The surface this antibody Fv covers is made of helices, short strands and neighbouring loops on a helix-turn-helix protein from Rhizobium sp. BK376. All structures here are computed, and each verdict on binding comes from a prediction about the interface, not a measurement.

Target sequence: MPPPPLLRAARAILGLTQIQLGEKSGVAHTTVRRLEQSVADVKPETAYKLVLAFSELGIEFARPAAGVGWRLSLRTDKR

Starting design: VH: EVQLVESGGGLVKPGGSLKLSCAASGFNIYIQPMSWVRQSPEKRLEWVAEVIVVLNLKYYPDTLTGRFTISRDNAKNTLYLEMTSLRSEDTAMYYCASFGTTKEYWGQGTLVTVSA VL: DIVMTQSPSSLAVSVGEKVTMSCRSSQSLLKEFFDIDSLAWFQQKPGQSPKMLIYWASSRASGVPDRFTGSGSGTDFTLTISSVQAEDLAVYYCKQSKSLTTFGGGTKLEIK

Modelled complex:
């Protein structure tokens, strides 16, 4: 699960409200709010739905590796 | 109920232009990836355009870049495909689609025929 | 671009027979973050729009009969129809969505 600051940043990049992100992901917007405020225990399915919604909208997360923390990247135009 | 309805197809001469429309209902195109897919008379399926509306990111196959333009009107919940410099090989049924990972929606298609 | 190759191009079978068709990709379709293969199978009956049968290589879409089974991983994928029915007359396509969507050339299934 990406950390709360990265989830907030991702949603801000898309310009979506927590309600709109909930609508896209199928995760209740109150759960979205909790996850953006602090690390919370959620079912793996809930975490998966949220990350998948971001991926479908052009935001990819990368897990920590080789001394680098969580990362976020945007898809760009392909030419 | 999700519904995608294409329109604007027809007969056009080589070198001509057409603008296709896809009216969406039952979901909001702003938060969905939207695509155009065409099917040739030989039944080959080819993706021809995609937009991630919220980021205004548009993607095209290299072979179609510069001739086809995807756009939308969020207020009308409508997707467009503008096609220019049309050629006989562009003759196809054009489908509007939304490709999620677990659910997909397809319209009924609109026929474009490019013939002298 | 990821090239999708389907085989055979066509086949004809009798009702009740088992059918197997193949789809190969030029690159692995595995999305490692999600641990899924970004491969779907579609059915297109005459005069109709394509309909998704299988997503993530092996997950059956809603309303799809149990006789349809997707299998495989990486670059090699198979669609199996365990006991073909008359209504299965269609062209079957595979599609990848790992990197820009591309489709296979299709497998035409005819019923003898």
């Amino acid at each position: 699960m990406p950390p709360p600051p990265l989830l907030r940043a991702a949603r801000a990049i898309l310009g979506l409200t927590q309600i709109q992100l909930g609508e896209k992901s199928g995760v209740a917007h109150t759960t979205v709010r909790r996850l953006e405020q602090s690390v919370a225990d959620v079912k793996p399915e809930t975490a998966y739905k949220l990350v998948l919604a971001f991926s479908e909208l052009g935001i990819e997360f990368a897990r920590p590796a080789a001394g680098v923390g969580w990362r976020l990247s945007l898809r760009t135009d392909k030419r | 109920e999700v519904q995608l309805v294409e329109s604007g197809g027809g007969l056009v001469k080589p070198g001509g232009s057409l603008k296709l429309s896809c009216a969406a209902s039952g979901f909001n195109i702003y938060i969905q990836p939207m695509s155009w897919v065409r099917q040739s008379p030989e039944k080959r399926l080819e993706w021809v355009a995609e937009v991630i509306v919220v980021l205004n990111l548009k993607y095209y196959p290299d072979t179609l870049t510069g001739r086809f333009t995807i756009s939308r009107d969020n207020a009308k919940n409508t997707l467009y495909l503008e096609m220019t410099s049309l050629r006989s090989e562009d003759t196809a049924m054009y489908y509007c689609a939304s490709f999620g990972t677990t659910k997909e929606y397809w319209g009924q298609g609109t026929l474009v025929t490019v013939s002298a | 671009d990821i090239v999708m190759t389907q085989s055979p191009s066509s086949l004809a079978v009798s009702v009740g027979e088992k059918v197997t068709m193949s789809c190969r990709s030029s690159q692995s379709l595995l999305k490692e973050f999600f641990d899924i293969d970004s491969l779907a199978w579609f059915q297109q009956k005459p005069g109709q729009s394509p309909k998704m049968l299988i997503y993530w290589a092996s997950s059956r879409a809603s309303g799809v009969p149990d006789r349809f089974t997707g299998s495989g991983s990486g670059t090699d994928f198979t669609l199996t129809i365990s006991s073909v029915q008359a209504e299965d007359l269609a062209v079957y396509y595979c599609k990848q969505s790992k990197s820009l969507t591309t489709f296979g050339g299709g497998t035409k299934l005819e019923i003898k």

Residues are numbered sequentially along each chain, and binder residues are called heavy or light. Each candidate is compared with the baseline, the best design so far.

What does heavy Ile31Thr do to the starting design? The candidate is predicted to bind far worse. In CDR-H1, Ile31 rests against the target's helical Glu23 and Lys24, whereas threonine yields no reliable pose. The carbon stems of these charged residues probably need a larger, nonpolar partner.

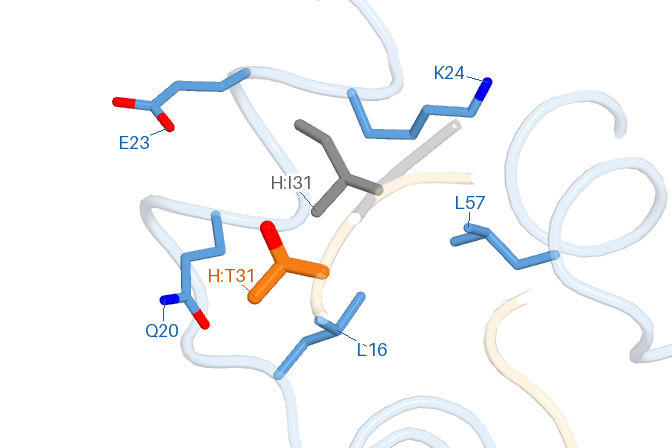
Heavy Ile31Thr near target Gln20, Glu23 and Lys24, with the old side chain gray, the new one orange and target residues blue. Dashes in these pictures mark polar contacts in a single prediction; the description keeps to bonds found in a majority of the models.

How do heavy Leu55Arg and Thr101Leu fare together? They are predicted to bind better and form the new baseline. In CDR-H2, Arg55 keeps the contact with target Leu14 and also reaches Leu74. In CDR-H3, Leu101 trades a side-chain hydrogen bond to target Glu56 for packing, retaining the backbone bond and the Leu52 contact. Broader packing may explain the gain, but neither mutation can claim it alone.

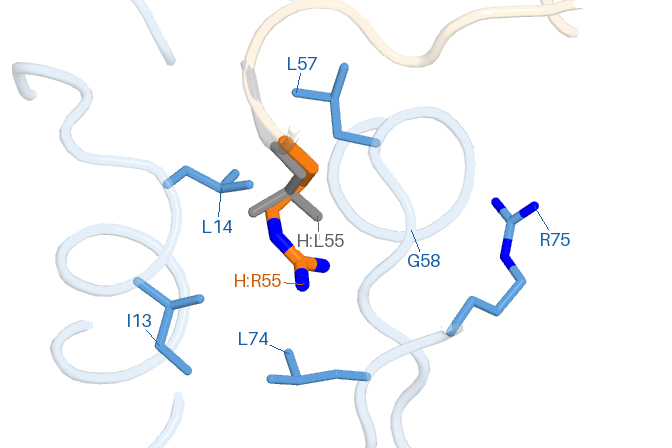
Heavy Leu55Arg beside target Leu14 and Leu74.

Can heavy Tyr59Ser stand in for a ring in CDR-H2? It is predicted to bind worse. Tyr59 only grazes the target's Arg75, Thr76 and Asp77, but serine makes no lasting contact, and heavy Ile52 loses target Leu57. The ring may help support its neighbours.

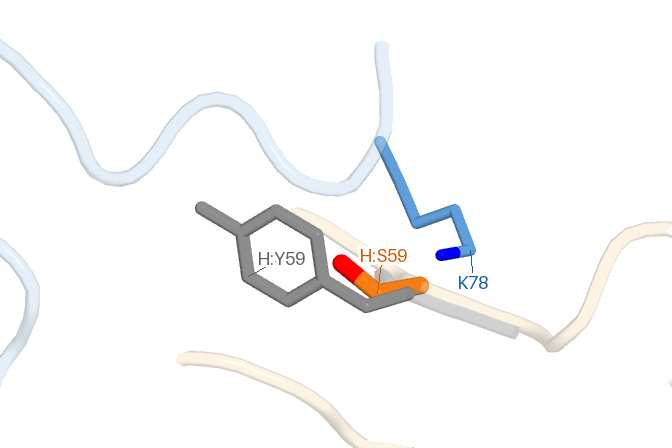
Heavy Tyr59Ser near target Lys78, with the old binder laid onto the new pose.

What about heavy Arg55Thr? Far worse binding is predicted. Arginine lies against target Leu14 and Leu74, while the threonine candidate finds no convincing placement. A short, branched side chain probably cannot span those leucines.

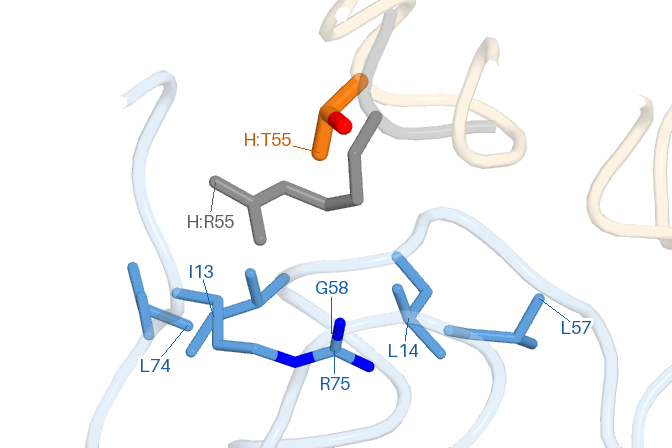
Heavy Arg55Thr near target Leu14 and Leu74, with the candidate laid onto the baseline's pose.

How does CDR-L1 respond to light Phe33Leu with Phe34Tyr? The pair is predicted to bind worse. Leu33 keeps the target's Phe61, Arg63 and Trp70 but loses Val51 and Ala62. Tyr34 gains a hydrogen bond to target Glu60 and gives up Tyr48. Thinner packing on this largely hydrophobic patch could be the cost, through either mutation.

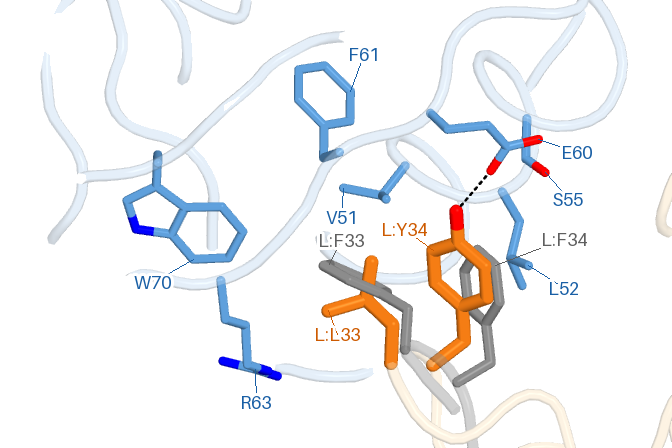
Light Phe33Leu and Phe34Tyr among target Val51, Leu52, Glu60, Phe61 and Trp70.

What follows from adding charges with heavy Gln32Glu and Ile52Lys? This candidate is predicted to bind far worse. Gln32 hydrogen-bonds to target Lys24 and Ile52 touches target Leu57, but their replacements leave no dependable pose. Glutamate could suit a lysine, so the charge beside leucine is the likelier, though unproven, cause.

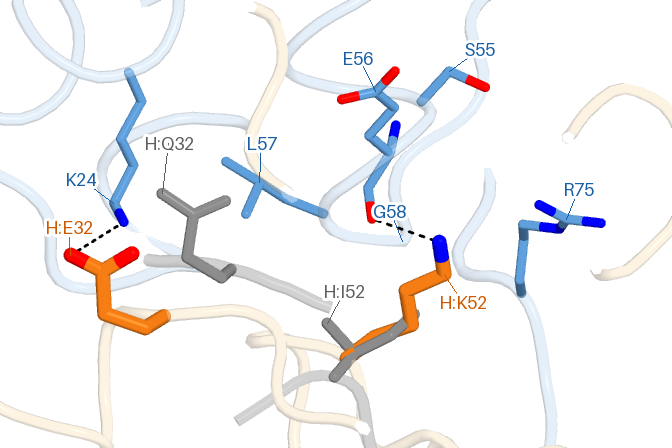
Heavy Ile52Lys and Gln32Glu near target Lys24, Glu56 and Leu57.

Is there room for heavy Arg55Trp with light Phe34Tyr? The model expects far worse binding. Arg55 meets target Leu14 and Leu74, and Phe34 lies along the helix from target Tyr48 to Ser55; with both mutated, the pose is uncertain. Bulk or the added hydroxyl may be responsible.

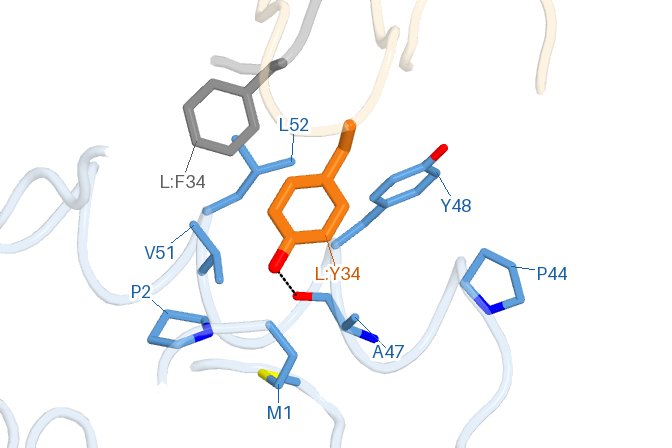
Light Phe34Tyr near target Tyr48, Val51 and Leu52.

What if heavy Arg55Leu restores the original residue, alongside light Lys31Leu? The combination is predicted to bind far worse. Leu55 touches target Leu14 and Gly58 but misses Leu74, and Leu31 loses lysine's faint contact with target Ser55 and Glu60. Both reach and positive charge may matter, but their effects cannot be separated.

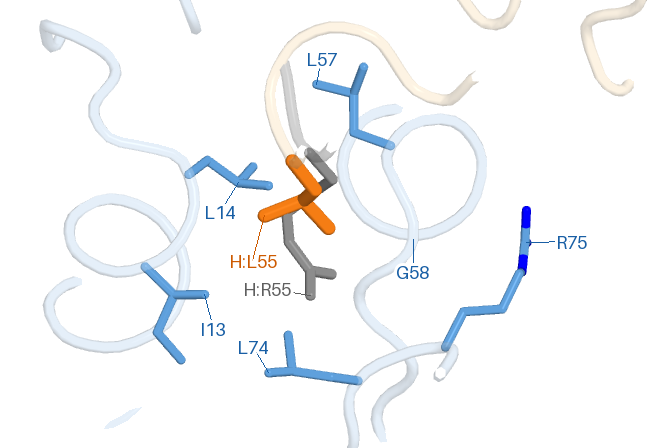
Heavy Arg55Leu beside target Leu14, Gly58 and Leu74.

Where do light Ser99Arg and Leu100Gly take CDR-L3? Toward worse predicted binding. Neither old residue holds the target steadily in this baseline, and Arg99 merely brushes target Lys78. Heavy Glu50 gains a salt bridge to target Arg75, but heavy Val54 loses target Leu57 and heavy Leu57 loses target Thr76, suggesting an indirect effect.

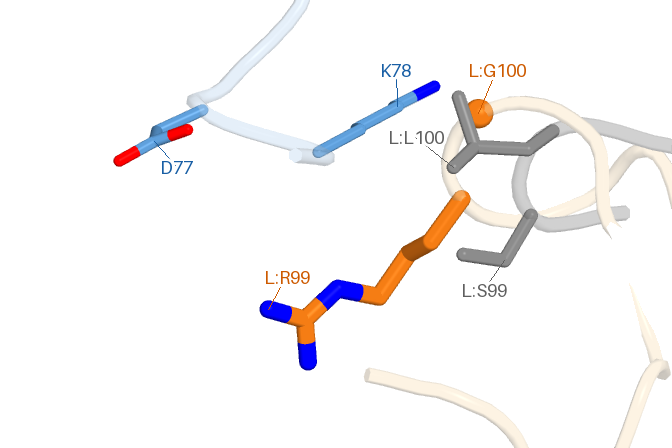
Light Ser99Arg and Leu100Gly near target Asp77 and Lys78.

How does heavy Leu57Val compare? It is predicted to bind worse. This CDR-H2 leucine leans on target Thr76, whereas valine hardly reaches Asp77. Heavy Val54 also loses target Leu57, though light Asp1 gains a salt bridge to target Arg79. Valine seems too short for the target's tail.

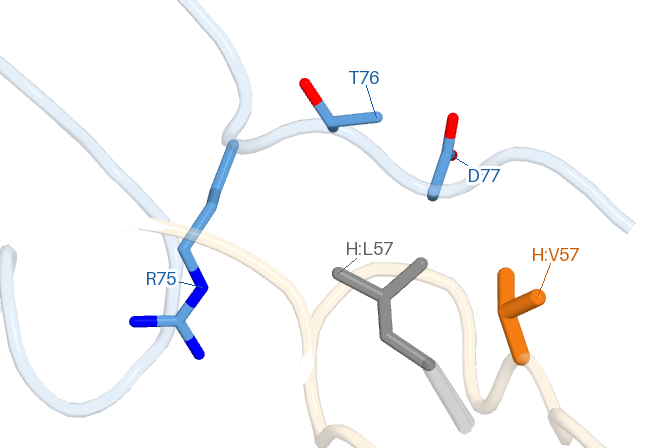
Heavy Leu57Val beside target Arg75, Thr76 and Asp77.

And heavy Leu57Arg, paired with light Ile36Leu? This candidate is predicted to bind better and becomes the baseline. Arg57 exchanges packing on target Thr76 for a salt bridge with Asp77, while Leu36 drops a marginal contact with target Tyr48. Heavy Tyr30 and Ile31 gain target Gln20, and heavy Glu50 pairs with target Arg75, although some packing on target leucines disappears. Charge pairing plausibly helps, but neither mutation is tested alone.

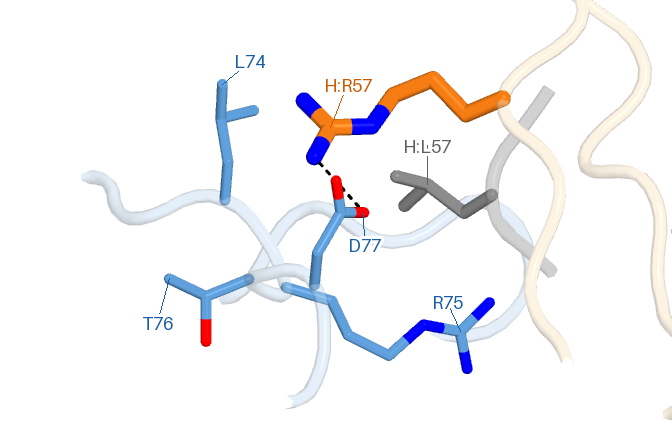
Heavy Leu57Arg beside target Arg75, Thr76 and Asp77.

What comes of light Phe34Tyr with Leu100Phe? The two are predicted to bind worse. Tyr34 hydrogen-bonds to the backbone of target Val51 but surrenders Leu52 and Ser55, and position 100 moves from target Lys78 to Arg79. Every candidate with Tyr34 has fallen behind, always with a second mutation, so the hydroxyl is only a suspect.

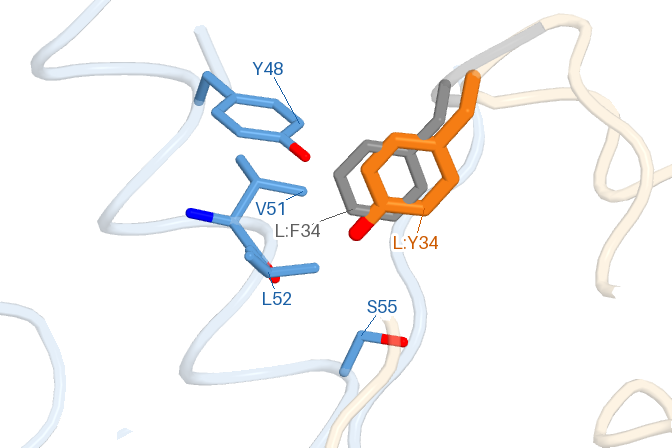
Light Phe34Tyr against target Tyr48, Val51, Leu52 and Ser55.

What does light Phe34Gln do by itself? It is predicted to bind far worse. Phenylalanine covers target Tyr48, Val51, Leu52 and Ser55, while glutamine produces no trustworthy pose. This helix face appears to need a broad, nonpolar side chain.

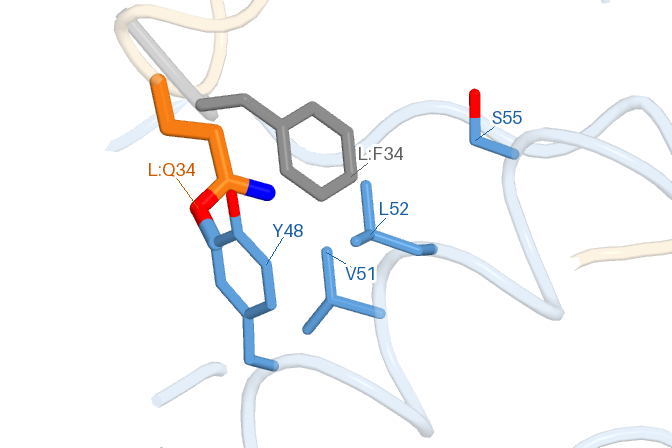
Light Phe34Gln near target Tyr48, Val51, Leu52 and Ser55.

Does the extra carbon of heavy Val54Ile matter? Predicted binding is about the same, so valine stays. Isoleucine keeps target Leu14 and swaps Gly15 for Ile13 and Leu74, while heavy Val53 gains target Leu16 and heavy Tyr30 loses target Gln20. Either branched hydrophobic residue seems to serve.

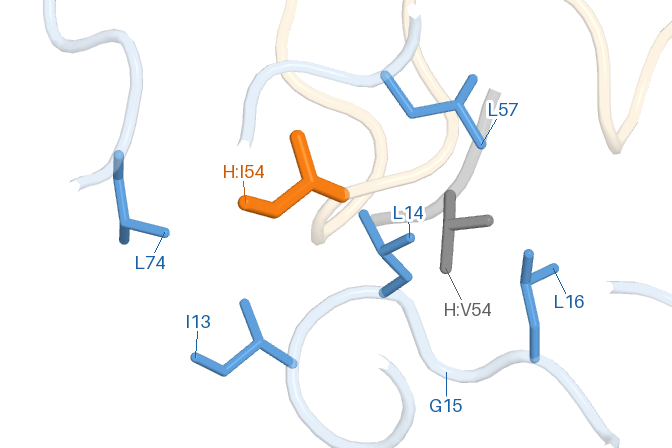
Heavy Val54Ile among target Ile13, Leu14, Gly15 and Leu74.

What happens with heavy Gln32Phe? It is predicted to bind about as well, and the baseline stands. The hydrogen bond to target Lys24 gives way to packing on the same residue. Lysine has a charged tip and a carbon stem, which may be why both partners work.

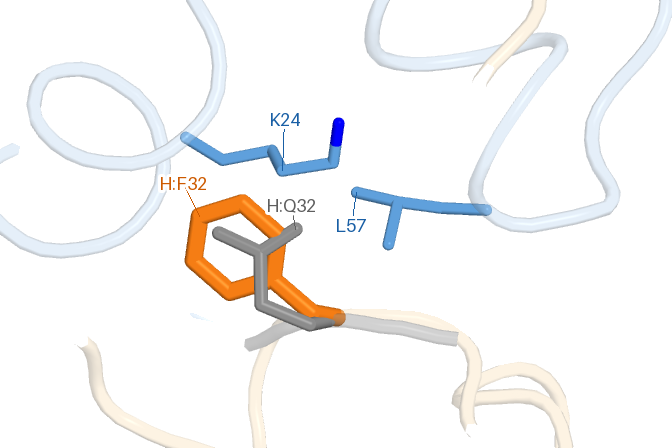
Heavy Gln32Phe near target Lys24 and Leu57.

How do heavy Asn28Ser and Gly100Met play out? They are predicted to bind far worse. Ser28 loses a glancing contact with target Glu23. Where glycine scarcely meets target Glu56, Met100 presses on target Lys24, Ala53, Glu56 and Leu57. The pose shifts, separating heavy Ile31 from target Glu23 and heavy Glu50 from target Arg75. Methionine may act as a wedge, so added contacts need not mean a better fit.

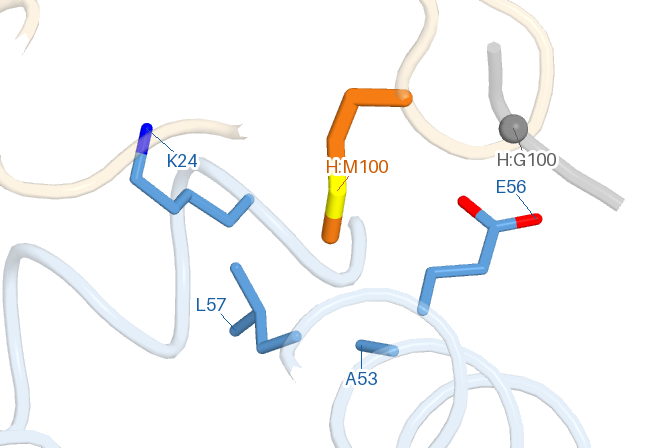
Heavy Gly100Met among target Lys24, Ala53, Glu56 and Leu57.

What does a hydroxyl do in light Phe33Tyr? The candidate is predicted to bind better and takes over as baseline. The ring keeps target Val51, Phe61, Arg63 and Trp70, and a backbone hydrogen bond to Arg63, seen earlier with phenylalanine, returns. Heavy Arg57 loses its salt bridge to target Asp77. Tyrosine may seat the loop better, though no contact is traced to the hydroxyl itself.

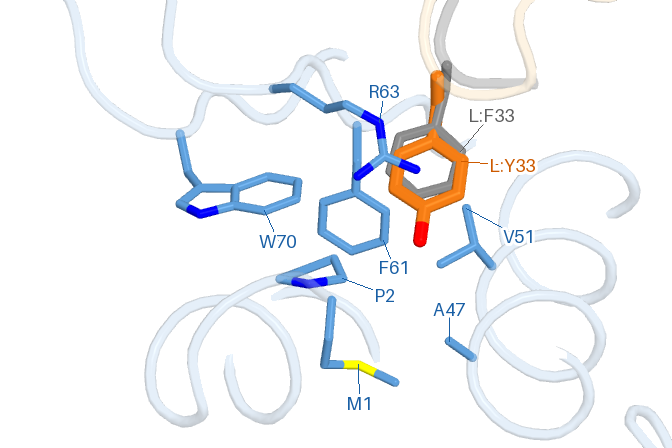
Light Phe33Tyr among target Val51, Phe61, Arg63 and Trp70.

The best design therefore carries heavy Leu55Arg, Leu57Arg and Thr101Leu with light Ile36Leu and Phe33Tyr. It is predicted to bind far better than the start, with a confidently modelled interface.

Final design: VH: EVQLVESGGGLVKPGGSLKLSCAASGFNIYIQPMSWVRQSPEKRLEWVAEVIVVRNRKYYPDTLTGRFTISRDNAKNTLYLEMTSLRSEDTAMYYCASFGLTKEYWGQGTLVTVSA VL: DIVMTQSPSSLAVSVGEKVTMSCRSSQSLLKEYFDLDSLAWFQQKPGQSPKMLIYWASSRASGVPDRFTGSGSGTDFTLTISSVQAEDLAVYYCKQSKSLTTFGGGTKLEIK

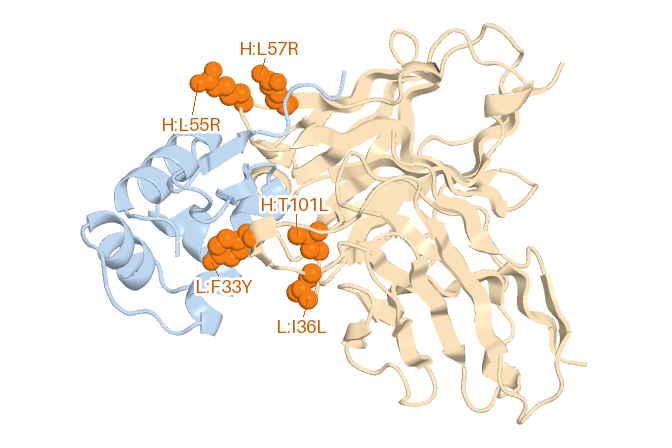
The whole final complex, with the target pale blue, the binder pale orange and side chains that differ from the start as orange spheres.

For this target, the predictions favor aromatic rings in CDR-L1: tyrosine at light 33 against target Phe61 and Trp70, and phenylalanine at light 34 along the Tyr48 to Ser55 helix. On the heavy chain they favor isoleucine at 31 against target Glu23 and Lys24, valine or isoleucine at 54 on target Leu14, and tyrosine at 59 beside the tail. Heavy 32 accepts glutamine or phenylalanine.

Arginine at heavy 55 and 57 and leucine at heavy 101 are favored too, although each arrives with another mutation and neither arginine is a main contact in the final model. There, the salt bridges join heavy Glu50 to target Arg75 and light Lys31 to target Glu60. The predictions argue against shortening heavy 31, 55, 57 or 59 and against a polar residue at light 34, and, less certainly, against charge at heavy 52 or bulk at heavy 100.